The binder covers a mixed surface on its target, a bacterial DUF2007 domain-containing protein: one face of a helix, the neighboring strands and a short stretch of loop. Aromatic and aliphatic side chains lie here among polar and charged ones.

Target sequence: MAFSLFRVKYVPVYTAFDVNRAWIVQEKLLCNGIKASIEVESCTQADLCASKASYSVCVPGNKANKAKELLDK

The starting design, an 89-residue minibinder: SERELYAILDDYMAFIRSRDPRLYELLEEFRRELRRASLSEKMGVIRRYNRRVAAMISPAPDKHTVEVGYVKMMSEVMQMVAEAEAAAN

In silico complex, binder last:
Amino acid sequence: MAFSLFRVKYVPVYTAFDVNRAWIVQEKLLCNGIKASIEVESCTQADLCASKASYSVCVPGNKANKAKELLDK
Amino acid sequence: SERELYAILDDYMAFIRSRDPRLYELLEEFRRELRRASLSEKMGVIRRYNRRVAAMISPAPDKHTVEVGYVKMMSEVMQMVAEAEAAAN
Repeated sequence: MAFSLFRVKYVPVYTAFDVNRAWIVQEKLLCNGIKASIEVESCTQADLCASKASYSVCVPGNKANKAKELLDK
Repeated sequence: SERELYAILDDYMAFIRSRDPRLYELLEEFRRELRRASLSEKMGVIRRYNRRVAAMISPAPDKHTVEVGYVKMMSEVMQMVAEAEAAAN
């Protein structure tokens, strides 16, 4: 209860249109002790004729800077 | 836990059984290999099957739910394997 002000939510740190790239990034973050999940966003509204999904690798907000630094190396 | 990991996988497999039987059969094979693999080998098994599934997944609207469910399910499984590996080391 007292720590609801520090509720951790996931924020995107890497976005790809190739799910394989997103999985490689997620695995790298996980192997470095950073929790990571993938959110899928459909591109159907913008692309009624060209349906492409985007894949965002998301981490807890308090790990976002560390994650971005790790991915820039 | 390992029990929780397989419960998540089995829930997704039940969801796709009637929706994409080809994927269902592939995931039965995946489950068998995952169970045989040692903890340190599990991420490798996941990686191999993710590549095969990615080749099958279509962004078409009727397959969107199958893809979203798979990616979500597998991201949780990957997280659980990574946490178990960290705890074992």

The binder's helix 3 lies against W23 and E27 of the target helix. Its helix 4 runs from the target's strand residues I38, V40 and Y55 across to Q26 and L30.

All structures and binding effects here are computed, not measured. Each step makes one swap in the incumbent, the best design so far, and only a swap that improves on it is carried forward.

## Step 1: position 71

V to T at position 71 is likely a setback. On helix 4, valine rests against target I38 and V40. Threonine keeps both and also touches V19, W23 and Y55, but it brings a hydroxyl into largely nonpolar surroundings. Stripping water from that group probably costs more than the added contacts repay.

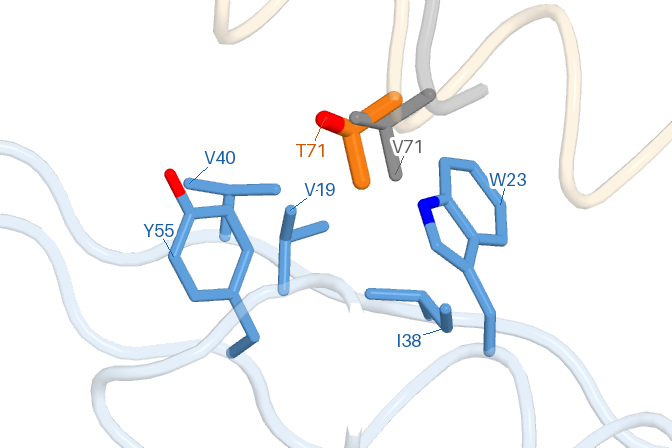
V to T at position 71, with the old side chain in gray, the new one in orange, and target V19, W23, I38, V40 and Y55 in blue. Here and below, any dashes link polar atoms that lie close in one sampled model; the discussion ignores those that don't recur across predictions.

## Step 2: position 43

Swapped into the incumbent, M to H at position 43 impairs predicted binding. The methionine on helix 3 lies along target E27, which histidine hardly reaches. A flexible chain seems to fit against the glutamate better than a shorter, rigid ring.

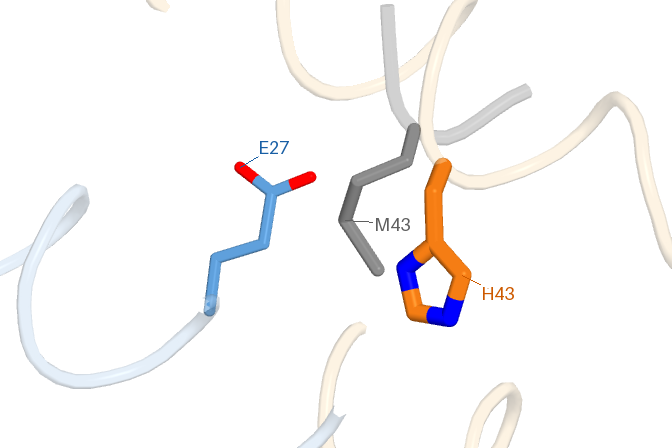
M to H at position 43, beside target E27.

## Step 3: position 78

For M to I at position 78, the prediction is much weaker binding. Methionine extends from helix 4 to target Q26 and E27, whereas isoleucine meets only Q26. Both are hydrophobic, so shape is the likely cause: isoleucine branches near the backbone and has less reach.

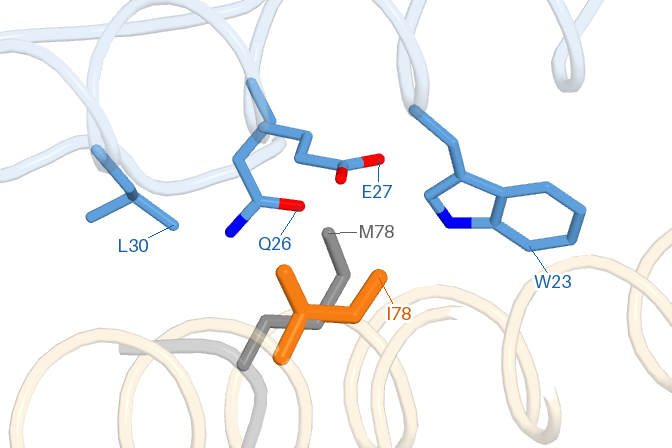
M to I at position 78, with target W23, Q26, E27 and L30.

## Step 4: position 82

The computed verdict on A to D at position 82 is far worse binding. Alanine, late in helix 4, sits against target L30. With aspartate, the binder cannot be placed reliably on the target. A charge pressed against leucine is a plausible reason, though there are no dependable new contacts to confirm it.

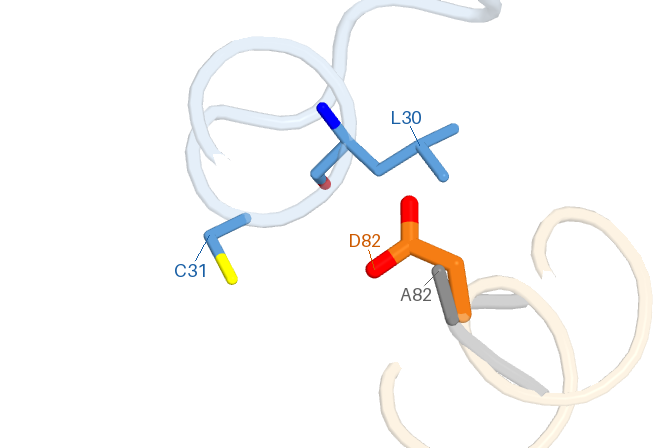
A to D at position 82, laid onto the earlier design's pose near target L30 and C31.

## Step 5: position 66

As a result of V to L at position 66, predicted affinity rises. Neither side chain at this helix 4 position makes lasting contact with the target. Elsewhere, binder M78 gains target L30, binder S75 trades its backbone hydrogen bond with target Q26 for a side-chain one, and binder Q79 loses its bond to the backbone of target A36.

The benefit appears indirect, perhaps because leucine favors a helix more than valine does. The L66 design becomes the incumbent.

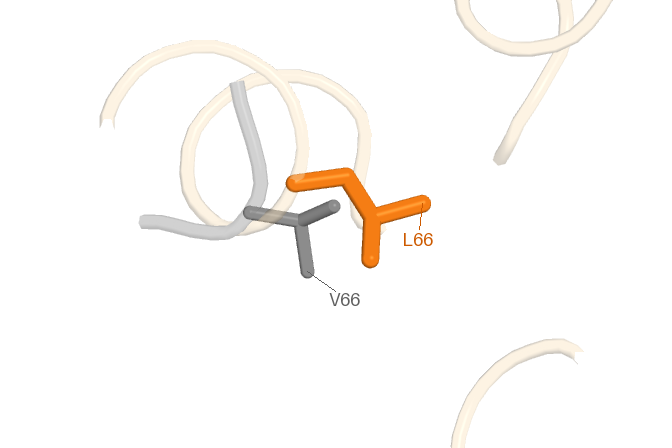
V to L at position 66, with no target residue close enough to draw.

## Step 6: position 50

With N to S at position 50, the binder is expected to associate far less readily. Both residues reach from helix 3 to target W23, so the contacts alone do not explain so large a drop. Asparagine's flat amide may cover the indole ring better than the smaller serine can.

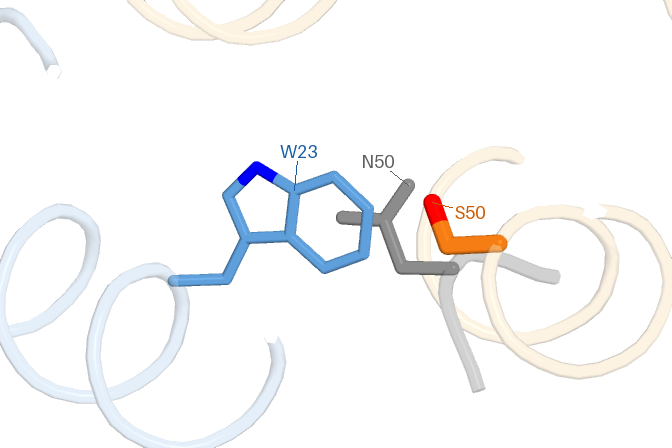
N to S at position 50, against target W23.

## Step 7: position 59

P to Q at position 59 is likely a wash. This loop position has no lasting contact with the target before or after, and the loop apparently manages without proline's rigidity. The incumbent keeps P59.

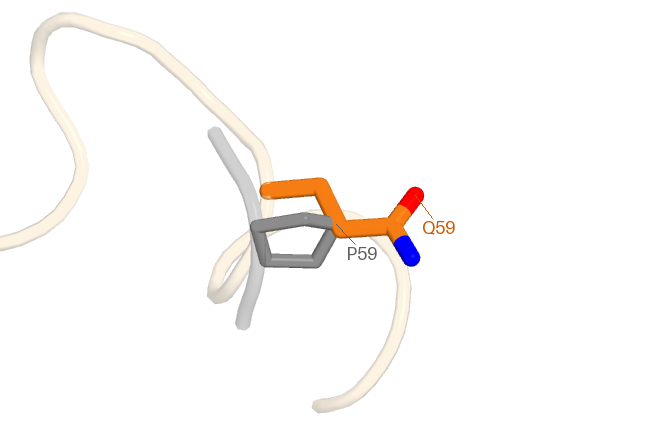
P to Q at position 59, with no target residue near enough to show.

## Step 8: position 47

Placed in the incumbent, R to H at position 47 weakens modelled binding. Arginine on helix 3 forms a salt bridge with target E27. Histidine still touches that glutamate and hydrogen bonds to it, but it is mostly uncharged and probably cannot replace the attraction. Binder M43 also loses its contact with E27.

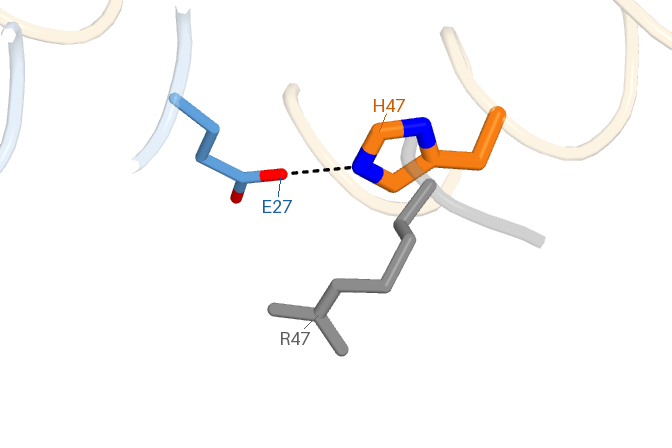
R to H at position 47, facing target E27.

## Step 9: position 78

For M to Q at position 78, the computed call is greatly weakened binding. The incumbent's methionine spans target Q26, E27 and L30. Glutamine instead touches W23 and hydrogen bonds to Q26, and the binder shifts on the target. Similar length is apparently not enough when a polar amide replaces a nonpolar tip.

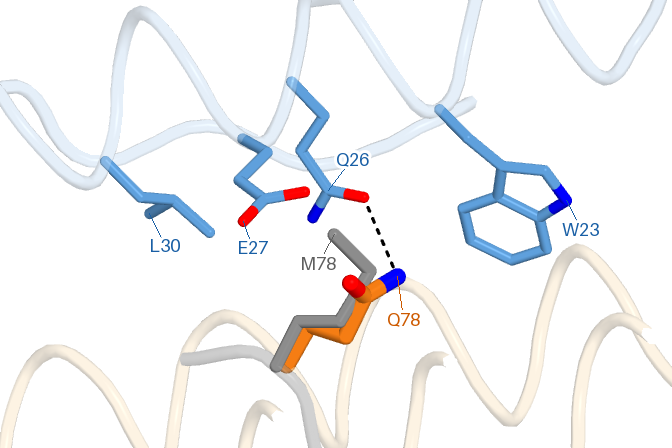
M to Q at position 78, among target W23, Q26, E27 and L30.

## Step 10: position 68

Predicted binding holds about steady after V to L at position 68. Either side chain leans from helix 4 onto target V40, which suggests room for a larger aliphatic group but no reward for it. V68 stays.

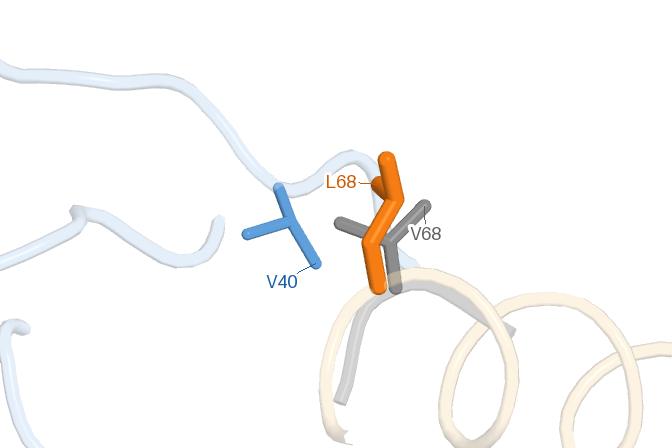
V to L at position 68, next to target V40.

## Step 11: position 78

The variant with M to G at position 78 is expected to bind less readily. Glycine gives up methionine's contacts with target Q26 and E27 and only grazes L30. The binder shifts, and its A54 and Y70 leave target W23. Lost packing is the likely cause, perhaps compounded by glycine's tendency to loosen a helix.

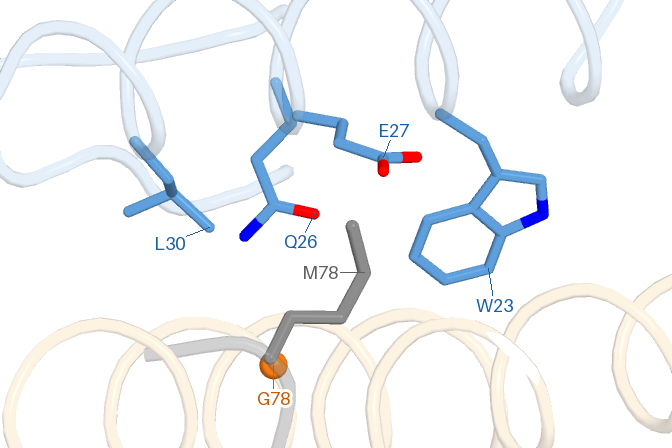
M to G at position 78, opposite target W23, Q26, E27 and L30.

## Step 12: position 51

With R to T at position 51, predicted affinity falls. Arginine on helix 3 merely brushes target N20 and I24, and threonine holds no consistent contact. The cost may arise elsewhere: binder A54 loses target W23, and binder M78 loses target L30. Threonine is a poorer helix former and could alter how the binder sits.

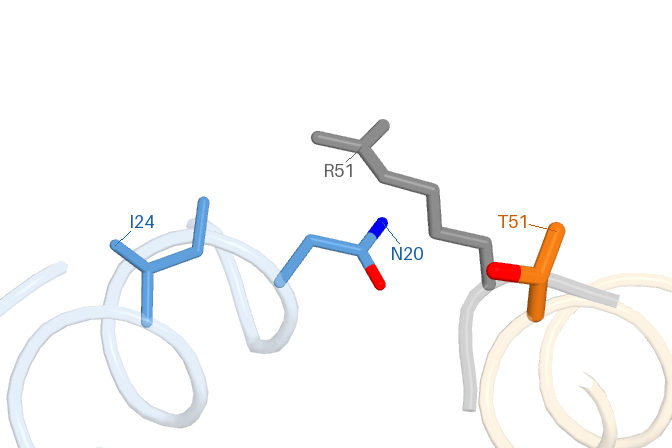
R to T at position 51, near target N20 and I24.

## Step 13: position 54

A to F at position 54 is likely a change for the worse. Alanine on helix 3 touches target W23, and phenylalanine adds V19. Across the interface, however, binder M78 loses target E27 and L30. The large ring may gain its local contact by pushing other parts out of place.

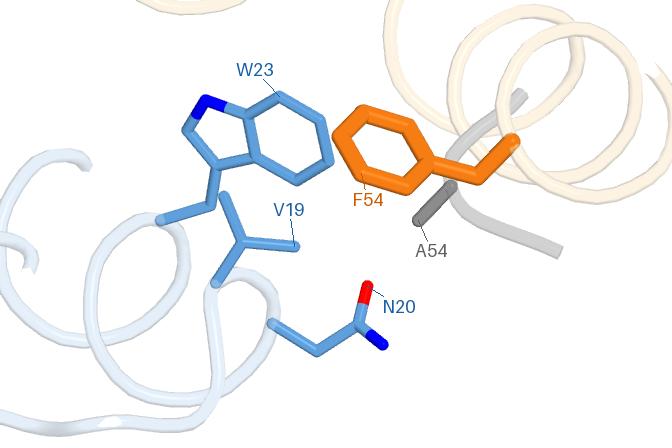
A to F at position 54, with target V19, N20 and W23.

## Step 14: position 50

Introduced into the incumbent, N to D at position 50 severely impairs predicted binding. Asparagine lies against target W23, while the aspartate variant yields no trustworthy bound arrangement. The two side chains are nearly the same shape, which points to negative charge beside the indole ring as the problem.

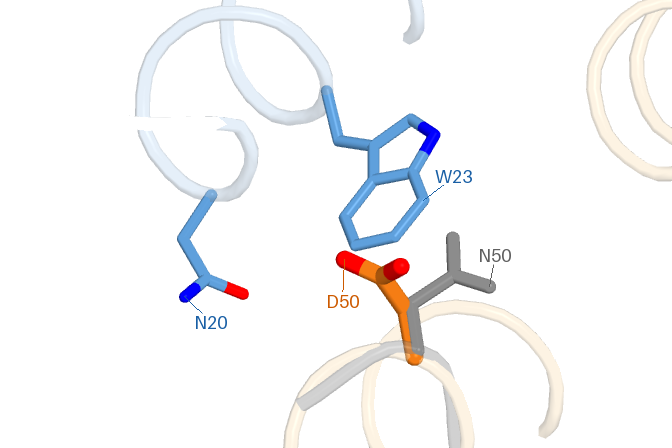
N to D at position 50, laid onto the earlier design's pose beside target N20 and W23.

## Step 15: position 51

For R to Y at position 51, the prediction is essentially unchanged binding. Arginine skims target N20 and I24, and tyrosine skims only N20. Positive charge seems dispensable here, so threonine's earlier cost more plausibly reflects its small, branched shape. R51 remains.

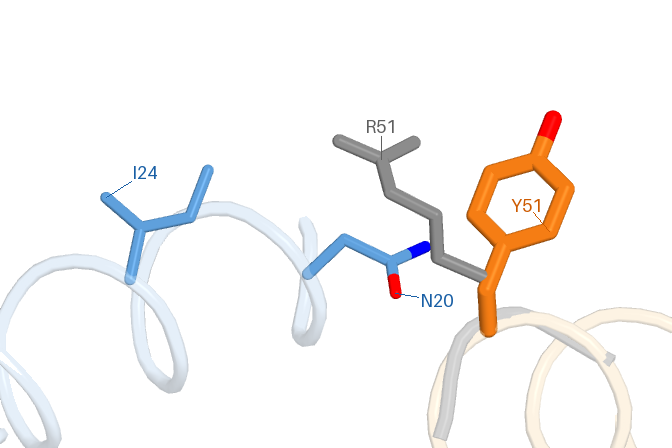
R to Y at position 51, alongside target N20 and I24.

## Step 16: position 83

The modelled verdict on E to I at position 83 is worse binding. Both residues, late in helix 4, make only glancing contact with target K35. Glutamate may still attract that lysine at a distance, which isoleucine cannot do. Binder A54 and M78 also lose target W23 and L30, respectively.

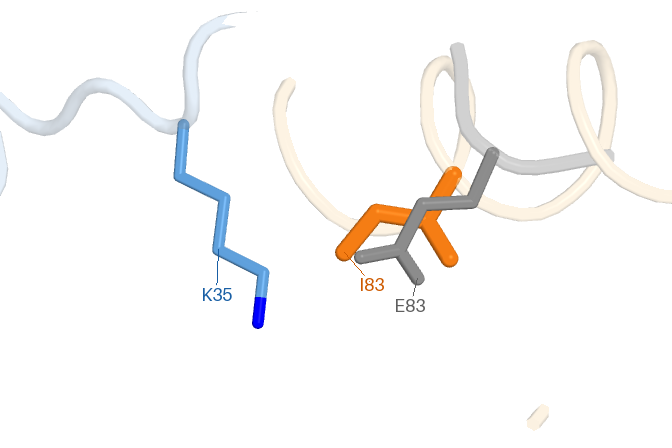
E to I at position 83, near target K35.

## Step 17: position 71

With V to I at position 71, the binder is expected to associate more readily. Valine meets target I38 and V40. Isoleucine gives up V40 but touches V19, W23, I38 and Y55, bridging the target's helix and strands.

Threonine reaches those residues too in step 1, yet fares worse, so the gain probably depends on filling the space with nonpolar surface. I71 joins L66 in the new incumbent.

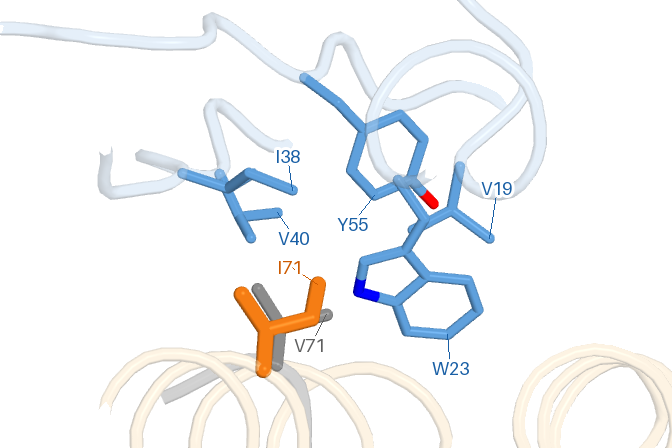
V to I at position 71, among target V19, W23, I38, V40 and Y55.

## Step 18: position 78

As a result of M to Y at position 78, computed affinity drops sharply. Tyrosine keeps target E27 and L30 and hydrogen bonds to E27, but loses Q26. The binder shifts: its K72 gains a salt bridge with target E39, while its A54 and Y70 leave target W23 and its M43 leaves E27. The rigid ring seems too bulky for the original fit.

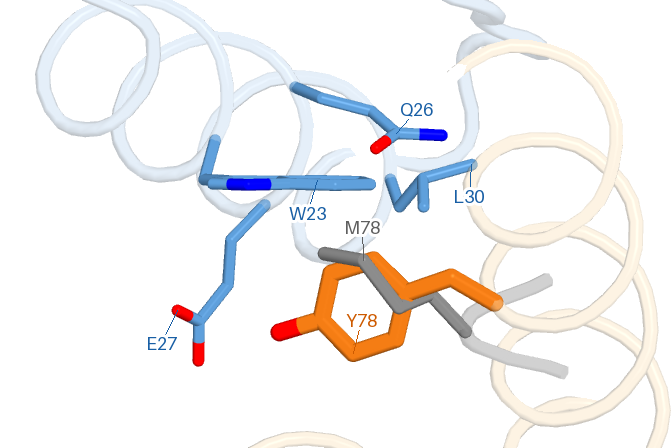
M to Y at position 78, with target W23, Q26, E27 and L30.

## Step 19: position 67

E to L at position 67 likely makes little difference. Glutamate on helix 4 both rests against target Y55 and hydrogen bonds to it, and leucine keeps only the packing. Either the bond contributes little or the nonpolar contact compensates. The incumbent retains E67.

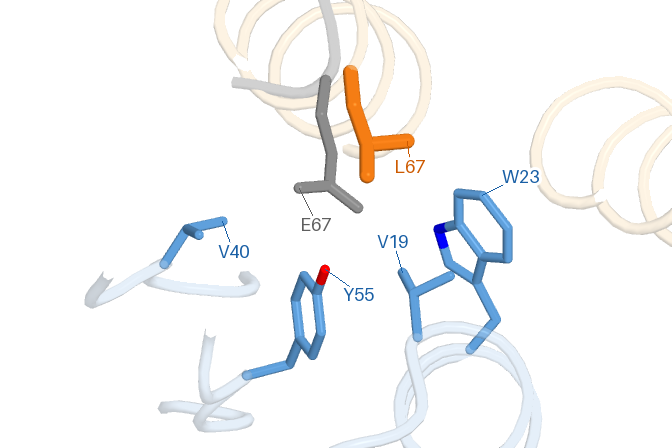
E to L at position 67, with target V19, W23, V40 and Y55.

## What the target wants

The best design carries two swaps, V to L at position 66 and V to I at position 71, and is predicted to bind far better than the start, with a confidently modelled interface.

Final sequence: SERELYAILDDYMAFIRSRDPRLYELLEEFRRELRRASLSEKMGVIRRYNRRVAAMISPAPDKHTLEVGYIKMMSEVMQMVAEAEAAAN

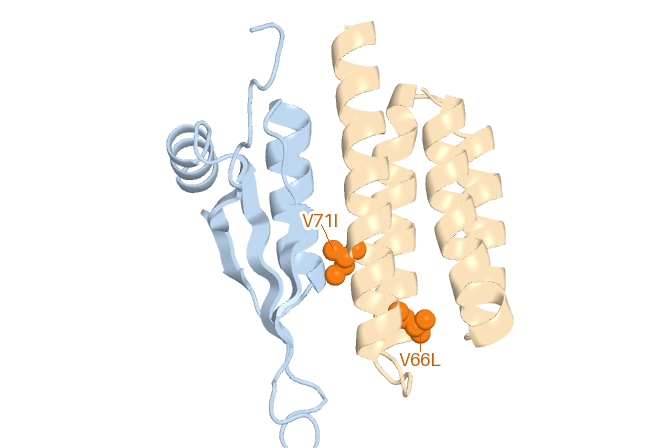
The whole final complex, with the target in pale blue, the binder in pale orange, and the changed side chains L66 and I71 as orange spheres.

The predictions favor nonpolar side chains of well-matched shape along binder helix 4. Position 71 does best with isoleucine, set among target V19, W23, I38 and Y55. Position 78 favors flexible methionine across target Q26, E27 and L30, over every branched, polar, aromatic or minimal replacement tried. Alanine suits position 82 against target L30, and leucine at 66 appears to help without touching the target.

On helix 3, the predictions favor neutral N50 and small A54 against target W23, with M43 and positively charged R47 at target E27. Binder positions 59, 67 and 68 tolerate the swaps tried, and 51 accepts tyrosine but not threonine.

They disfavor negative charge at binder positions 50 and 82, serine at 50, a hydroxyl at 71, bulky rings at 54 and 78, and isoleucine in place of the glutamate at 83. Extra contacts alone do not ensure better predicted binding: the side chain's chemistry has to suit its patch of the target while leaving the rest of the interface seated.